# Editing an antibody Fv against a Hymenobacter protein

The target was a carboxypeptidase regulatory-like domain-containing protein from Hymenobacter, or possibly one domain of it: MREQEVVHFRTVPGKAPVLFGQVQAVDDAGRYPMATSSVSVDGKVYYTNALGAYRVPVAVGKHQLVVEHTGVRSSRASVKVEPGDSVQVNFYLRYAD

The starting Fv, with its heavy (H:) and light (L:) chains each numbered sequentially, was: VH: EVQLQQSGAELVKPGASVKLSCTASGFTILNFNMHWVKQRPEQGLEWIGRIHPGTGDAKYDPKFQGKATITADTSSNTAYLQLSSLTSEDTAVYYCARHMRMRYWGQGTTLTVSS VL: DIVLTQSQKFMSTSVGDRVSVTCKASQNVGNKLAWYQQKPGQSPKALIYSAKKRASGVPDRFTGSGSGTDFTLTISNVQSEDLAEYFCQQQSRGLVTFGGGTKLEIK

Structure prediction before any mutation:
């Protein structure tokens, strides 16, 4: 099972780069949005909305993401963002026992 | 500690409707499928359906479409099962469960449909 | 629809024995099969998920095996508290079905 999915988009010259995506929990029955998940980007915490989505403007460079929520295993990703990038990082979290 | 507390036993007449509840503590239902399961003494466990409370998406076994309506209220952390046009075949214990691989089931609600 | 068949409705055994409960799926469910225990008067309780993984707190005398269509729950060194009904369950394709159950008696 893939824990993350990373897609790079070159969208708008001159716009600040963004990291965005979905946080979903995964089990045998399917995938489910994880609202109010903690998405830490370089130590600063953001939260997913009711649909499990997040969007964080970031600087050009490497960024560390950590996703956490009660009842699931945490997930980490490292992504490099180039000028004008929008980088989608989707997280697929397994439920913890 | 995760717990699912179900509403009390119901005695109802044929043709009526009933709404059963399942209140969660120790977690928010927002992010977890909440399932309903029917058990009759001689017929084992039957899955009725489930809801994802965050999205409102509900899915039913075809046998229960038109019979059952599953809803959720995230502000009260409660899932609901509504059963309509009750008959004696609806006499059963009804369980709620947080997604079926986990150990968290409610205690069951006995529904008796009797003239 | 995926049908789960537990061919033995009723089984009798003795403390210390080894017993196997079988479950056959009408279609391939991969490893998306769970086992539940229901003691008299109680709610079902998860034993095994993903065909072979024990749920937290479940004794290691309970083991799950199989994949695809043929699955087995094995109870080694049966104890008196294992008196229960055992159900298999699948969640393939977003629908859930249960096997008909196997009642285990202990002499």
């Amino acid at each position: 099972m893939r824990e993350q999915e990373v897609v790079h988009f070159r969208t708008v010259p001159g716009k600040a780069p963004v990291l965005f995506g979905q946080v979903q929990a995964v089990d045998d029955a399917g995938r489910y949005p994880m609202a109010t998940s903690s998405v830490s980007v370089d130590g600063k915490v953001y939260y997913t909305n009711a649909l499990g989505a997040y969007r964080v403007p970031v600087a050009v460079g490497k960024h560390q993401l950590v996703v956490e929520h009660t009842g699931v295993r945490s997930s980490r990703a490292s992504v490099k963002v180039e000028p004008g990038d929008s980088v989608q990082v989707n997280f697929y979290l397994r439920y913890a026992d | 500690e995760v717990q699912l507390q179900q509403s009390g036993a119901e005695l109802v007449k044929p043709g009526a409707s009933v709404k059963l509840s399942c209140t969660a503590s120790g977690f928010t239902i927002l992010n977890f499928n909440m399932h309903w399961v029917k058990q009759r003494p001689e017929q084992g466990l039957e899955w009725i359906g489930r809801i994802h409370p965050g999205t409102g998406d509900a899915k039913y076994d075809p046998k229960f479409q038109g019979k059952a309506t599953i809803t959720a209220d995230t502000s009260s952390n409660t899932a609901y099962l509504q059963l309509s046009s009750l008959t004696s075949e609806d006499t059963a214990v009804y369980y709620c469960a947080r997604h079926m691989r986990m150990r968290y089931w409610g205690q069951g609600t006995t529904l008796t449909v009797s003239s | 629809d995926i049908v789960l068949t537990q061919s033995q409705k009723f089984m009798s055994t003795s403390v210390g024995d080894r017993v196997s409960v079988t479950c056959k799926a009408s279609q391939n469910v991969g490893n998306k099969l769970a086992w539940y225990q229901q003691k008299p008067g109680q709610s079902p309780k998860a034993l095994i998920y993903s065909a072979k993984k024990r749920a937290s707190g479940v004794p290691d005398r309970f083991t799950g095996s199989g994949s695809g269509t043929d699955f087995t729950l094995t109870i080694s060194n049966v104890q008196s508290e294992d008196l229960a009904e055992y159900f298999c369950q699948q969640q393939s394709r977003g629908l859930v079905t249960f096997g008909g159950g196997t009642k285990l008696e202990i002499k």

All structures and binding effects here were computed rather than measured, and may be mistaken.

## Step 1: H:N31S, H:H99G and L:Y49L

Grafting H:N31S, H:H99G and L:Y49L onto the starting design loosened its predicted grip on the target. The edits shrank side chains in CDR-H1, CDR-H3 and the light-chain framework, respectively. Neither design could be placed reliably on the target, so contacts could not explain the loss.

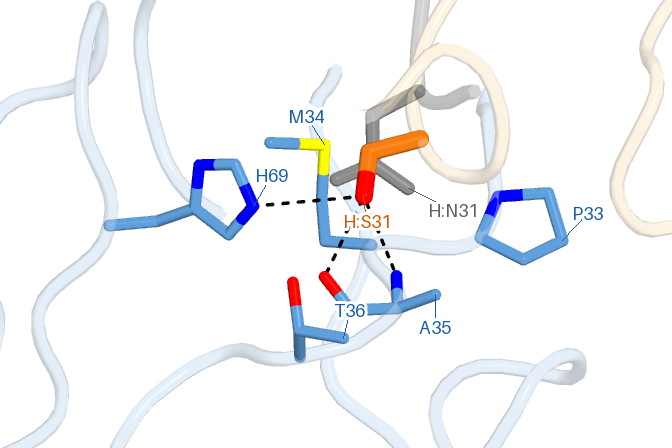
H:N31S, with the old side chain in gray, the new one in orange, and target Pro33 through Thr36 and His69 in blue. These views use one predicted model apiece and draw its polar contacts as dashes; only those that persist from model to model count as bonds in the text.

## Step 2: H:F32G, H:T55E and H:R101K

The variant with H:F32G, H:T55E and H:R101K showed reduced predicted binding. It removed an aromatic ring from CDR-H1, added a negative charge to CDR-H2 and exchanged positive side chains in CDR-H3. The binding geometry remained uncertain, and no single edit could be blamed.

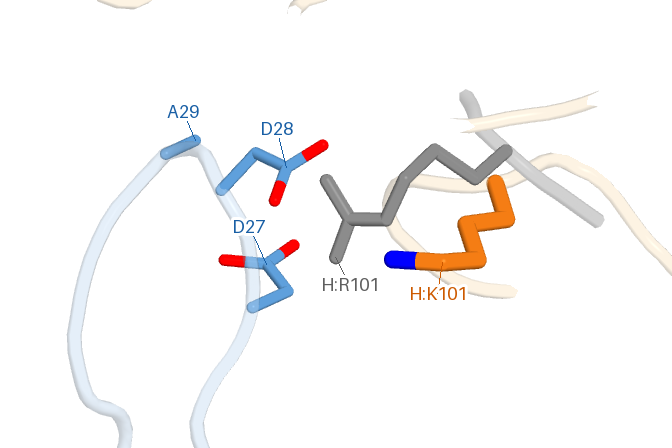
H:R101K, shown with target Asp27, Asp28 and Ala29.

## Step 3: H:M102R

With H:M102R, the modelled association with the target seemed to hold. A flexible hydrophobic side chain in CDR-H3 became a charged one, but neither had a dependable position against the target. The starting design remained the best design so far.

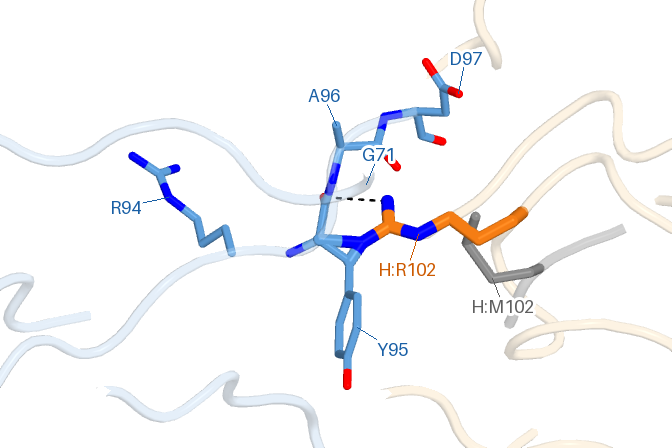
H:M102R, shown with target Gly71 and Arg94 through Asp97.

## Step 4: H:N31W, H:G54S and L:S50T

What H:N31W, H:G54S and L:S50T did to predicted binding was essentially nothing. A bulky indole in CDR-H1, together with small additions to CDR-H2 and CDR-L2, still gave no well-defined complex. The edits were dropped.

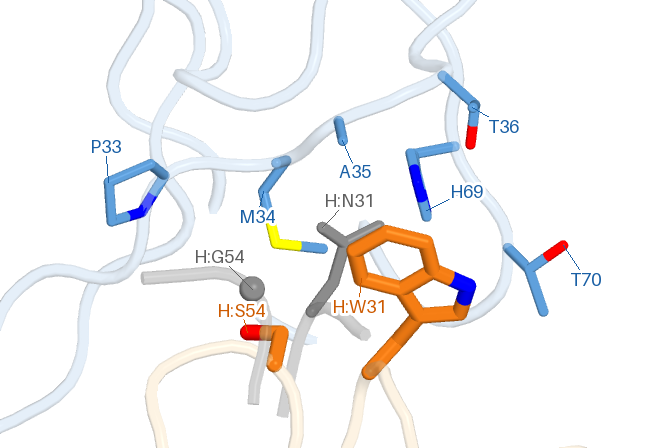
H:N31W and H:G54S, with target Pro33 through Thr36, His69 and Thr70.

## Step 5: L:S50R

Once L:S50R was in place, the binder was predicted to bind about as before. Arginine gave CDR-L2 more reach and a positive charge, but the Fv still lacked a settled orientation, and the serine stayed.

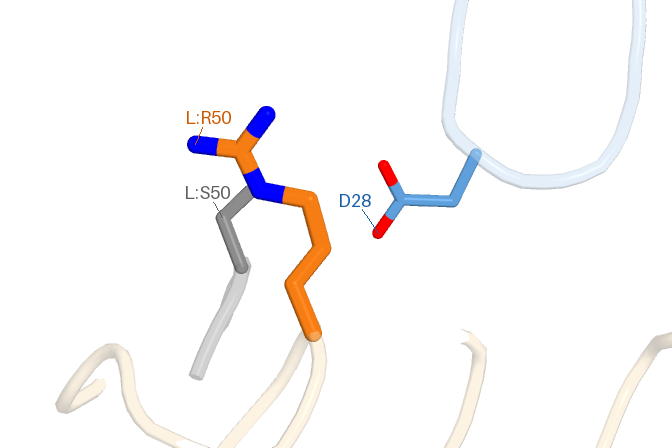
L:S50R, shown with target Asp28.

## Step 6: H:F32E, H:T55S and H:R101I

H:F32E, H:T55S and H:R101I, applied to the starting design, yielded a looser predicted binder. No trustworthy contacts were available to explain why. As in step 2, replacing the ring at H:32, the threonine at H:55 and the arginine at H:101 was unfavorable, which suggested that at least one of them was useful.

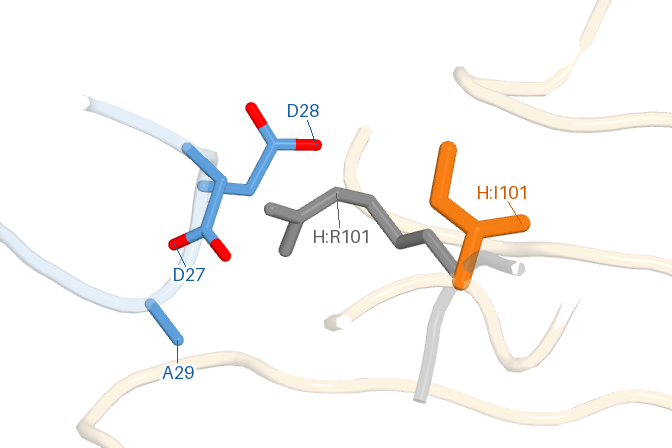
H:R101I, shown with target Asp27, Asp28 and Ala29.

## Step 7: L:Q91Y

Grafting L:Q91Y onto the starting design greatly improved its predicted grip. The Fv now took up a well-defined position, with L:Tyr91 of CDR-L3 resting against target Asp28. Tyrosine offers a broader, more rigid surface than glutamine, which may have helped seat the target loop carrying that aspartate. This became the best design so far.

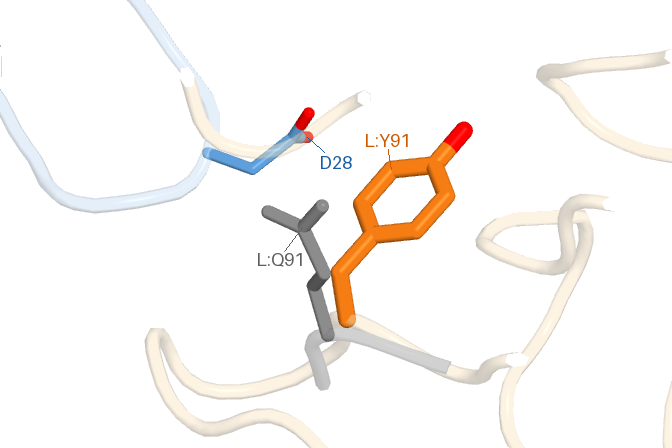
L:Q91Y beside target Asp28, with the old binder superimposed on the new pose.

## Step 8: H:F32V, H:T55Y and H:H99Y

The variant with H:F32V, H:T55Y and H:H99Y showed sharply reduced predicted binding. Beforehand, H:Phe32 lay against target Gly71 and Tyr95, H:Thr55 against target Pro33, and H:His99 against target Asp27 and Tyr95. Afterward, the complex was no longer reliably defined. Shrinking the first side chain while enlarging the others plausibly spoiled the fit, though their effects could not be separated.

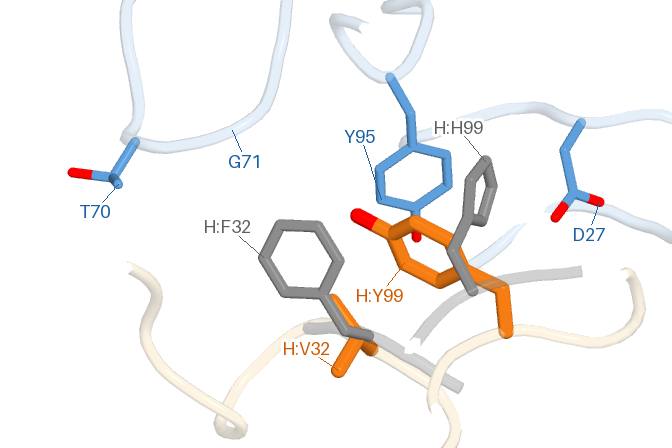
H:H99Y and H:F32V, with target Asp27, Thr70, Gly71 and Tyr95.

## Step 9: H:R101Y

With H:R101Y, the modelled association seemed to deteriorate severely. H:Arg101 in CDR-H3 had only grazed target Tyr95 and Ala96, yet the tyrosine variant lost its clear placement. Such light contacts did not explain so large a loss, and the edit was set aside.

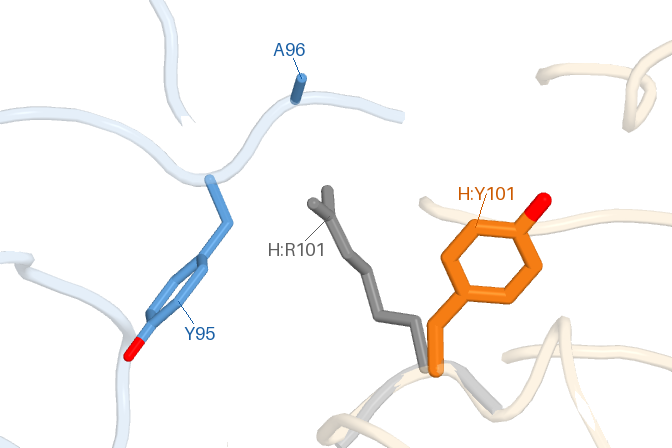
H:R101Y, shown with target Tyr95 and Ala96.

## Step 10: H:F27S, H:R103I and L:Y91D

What H:F27S, H:R103I and L:Y91D did to predicted binding was reduce it greatly, leaving no reliable complex. H:Phe27 in CDR-H1 had merely brushed target Thr70, as H:Arg103 in CDR-H3 had brushed target Asp97. L:Y91D replaced the ring lying on target Asp28 with a carboxylate. Lost packing and repulsion between like charges made it a natural suspect, but it was not tested alone.

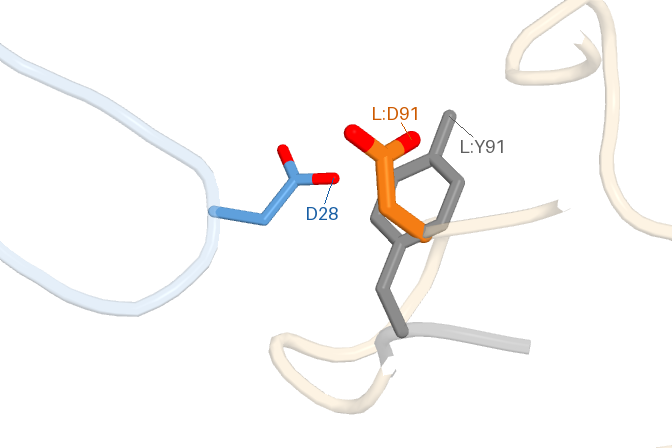
L:Y91D, shown with target Asp28.

## Step 11: H:F32L

Once H:F32L was introduced, the binder was predicted to bind far more loosely, and its placement became uncertain. Leucine kept this CDR-H1 position hydrophobic, so hydrophobicity alone was apparently insufficient. A flat ring can lie close to a glycine backbone and pack with another aromatic, which probably suited phenylalanine to target Gly71 and Tyr95. The earlier losses involving glycine, glutamate and valine here were consistent with that reading.

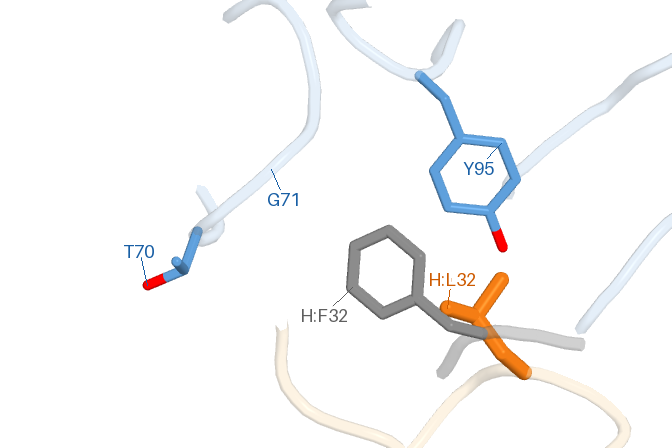
H:F32L, shown with target Thr70, Gly71 and Tyr95.

## Step 12: H:H52Y

H:H52Y, applied to the best design so far, yielded a tighter predicted binder. H:His52 in CDR-H2 had packed against target Tyr32. The tyrosine kept that contact and added a hydrogen bond to the backbone of target Pro33, on the same strand. Proline has no backbone NH, so the longer side chain presumably reached its carbonyl. H:Arg50 also came to rest on target Ala29. The edit was carried forward alongside L:Q91Y.

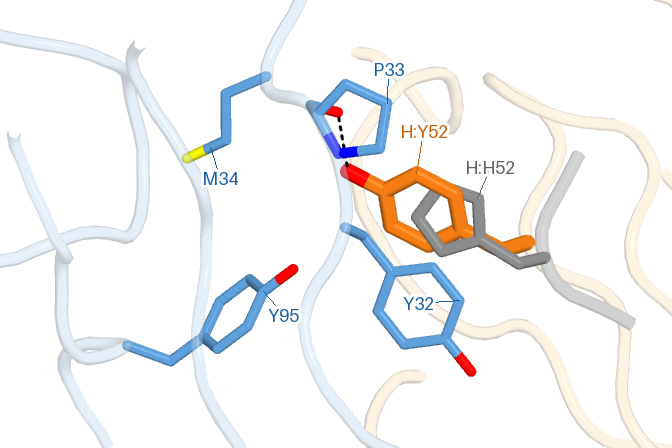
H:H52Y, shown with target Tyr32, Pro33, Met34 and Tyr95.

## Step 13: H:H99L, H:R101Y and L:S92Y

Grafting H:H99L, H:R101Y and L:S92Y onto the best design so far improved its predicted grip, and all three were kept. H:Leu99 packed against target Tyr95 as the histidine had, perhaps offering the ring a better nonpolar surface. H:Arg101 had skimmed target Tyr95 and Asp97, whereas H:Tyr101 made no lasting contact. Neither residue at L:92, in CDR-L3, engaged the target steadily.

No edit could take individual credit. H:R101Y had been very costly alone in step 9, so its effect apparently depended on its companions or on H:Tyr52.

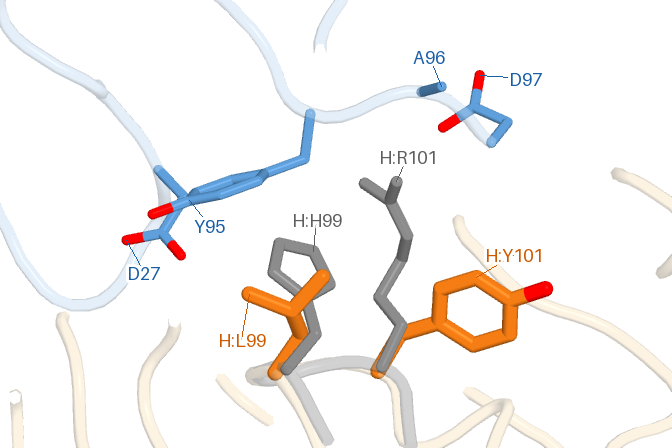
H:H99L and H:R101Y, with target Asp27, Tyr95, Ala96 and Asp97.

## Step 14: H:M102R

The H:M102R variant showed greatly reduced predicted binding. Neither side chain held a steady contact with the target, but the surrounding interface shifted. H:Arg50 and H:Met100 lost their packing against target Ala29, and H:Leu99 parted from target Tyr95. New packing of H:Tyr101 on target Ala96 and a hydrogen bond from L:Ser50 to target Asp97 did not compensate.

The charge may have disturbed how CDR-H3 sat. The same edit had been neutral in step 3, perhaps because there was then no settled interface to disrupt.

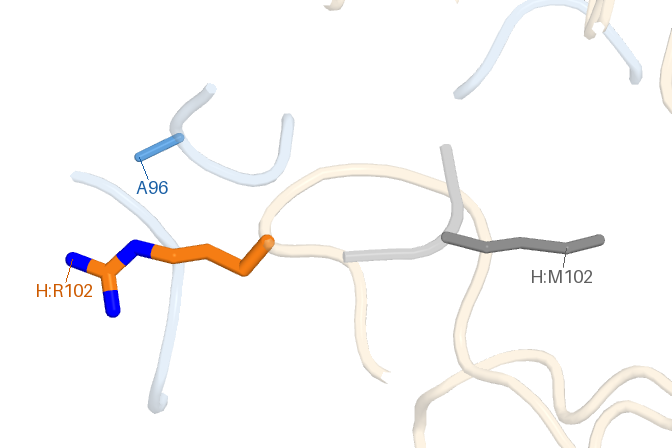
H:M102R and target Ala96, with the old binder superimposed on the new pose.

## Step 15: H:G54A

With H:G54A, the modelled association seemed to deteriorate. H:Gly54 in CDR-H2 had made no persistent contact, and alanine just reached target Pro33. That faint touch hardly explained the loss. Glycine allows backbone angles that are costly for alanine, so the loop may have needed that freedom.

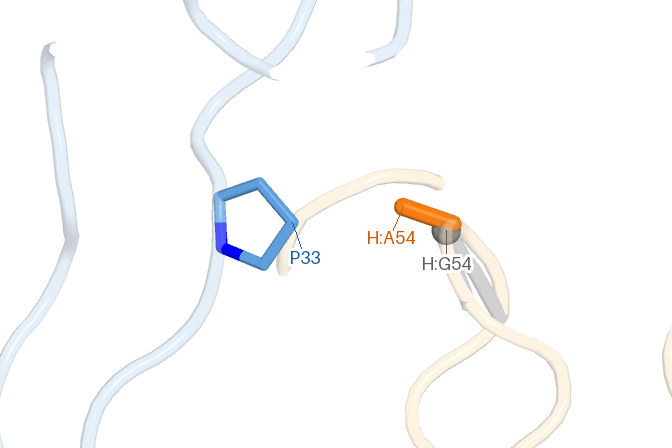
H:G54A, shown with target Pro33.

## Step 16: H:N33Y

What H:N33Y did to predicted binding was reduce it sharply. H:Asn33 in CDR-H1 had sat lightly against target Asp27, Ala29 and Tyr32. Tyrosine packed against all of these and target Tyr95, and hydrogen-bonded to target Asp27. H:Asp57 also gained packing and a hydrogen bond with target Tyr32, while H:Arg50 lost target Ala29.

A richer set of contacts therefore did not guarantee a better prediction. The ring may have crowded a space suited to a smaller residue, though the contacts alone did not establish this.

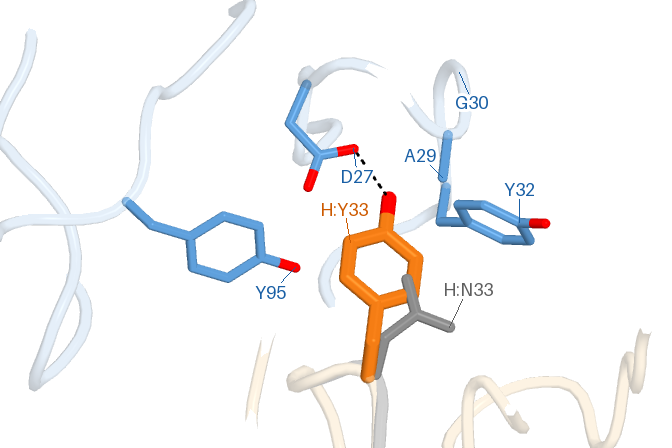
H:N33Y, shown with target Asp27, Ala29, Gly30, Tyr32 and Tyr95.

## Step 17: L:K52S

Once L:K52S was made, the binder was predicted to bind much as before. Neither lysine nor serine at this CDR-L2 position touched the target consistently, which probably explained why losing the charge mattered little. The edit was not kept.

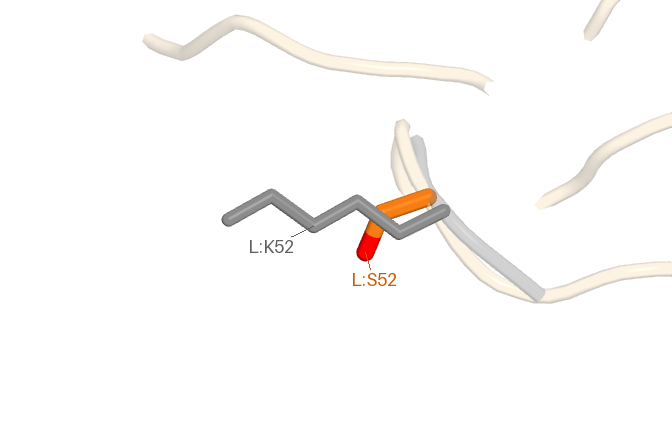
L:K52S, with no target residue near enough to be drawn.

## The final design and what the target wants

The best design overall came from step 13 and carried H:H52Y, H:H99L, H:R101Y, L:Q91Y and L:S92Y. It had a confidently modelled interface and was predicted to bind far better than the start.

Its sequence was: VH: EVQLQQSGAELVKPGASVKLSCTASGFTILNFNMHWVKQRPEQGLEWIGRIYPGTGDAKYDPKFQGKATITADTSSNTAYLQLSSLTSEDTAVYYCARLMYMRYWGQGTTLTVSS VL: DIVLTQSQKFMSTSVGDRVSVTCKASQNVGNKLAWYQQKPGQSPKALIYSAKKRASGVPDRFTGSGSGTDFTLTISNVQSEDLAEYFCQQYYRGLVTFGGGTKLEIK

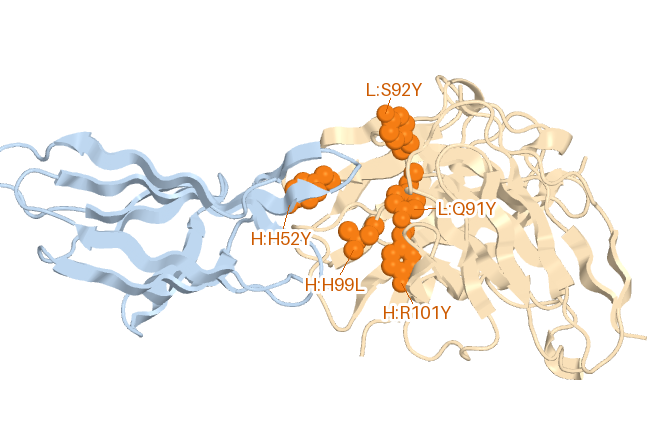
The whole final complex, with the target in pale blue, the binder in pale orange and side chains that differ from the start as orange spheres.

The predictions most clearly favored aromatic side chains at L:91, H:32 and H:52. L:Tyr91 lay against target Asp28, which also formed a salt bridge with L:Lys32 and a backbone hydrogen bond with L:Gly94. H:Phe32 covered target Gly71 and Tyr95, where leucine was no substitute. H:Tyr52 combined packing on target Tyr32 with a hydrogen bond to the backbone of target Pro33.

Other positions supported the modelled interface without being tested individually. The polar H:Asn31 hydrogen-bonded with target Ala35, His69 and Tyr95. Packing came from H:Leu99 on target Tyr95, H:Arg50 and H:Met100 on target Ala29, H:Thr55 on target Pro33, and L:Tyr49 on target Asp97.

The predictions also favored keeping the small asparagine at H:33, glycine at H:54 and methionine at H:102, although these had little or no direct contact. They argued against a bulky ring at H:33, even an added methyl at H:54, arginine at H:102 once the interface had formed, and, less certainly, a negative charge at L:91 facing target Asp28.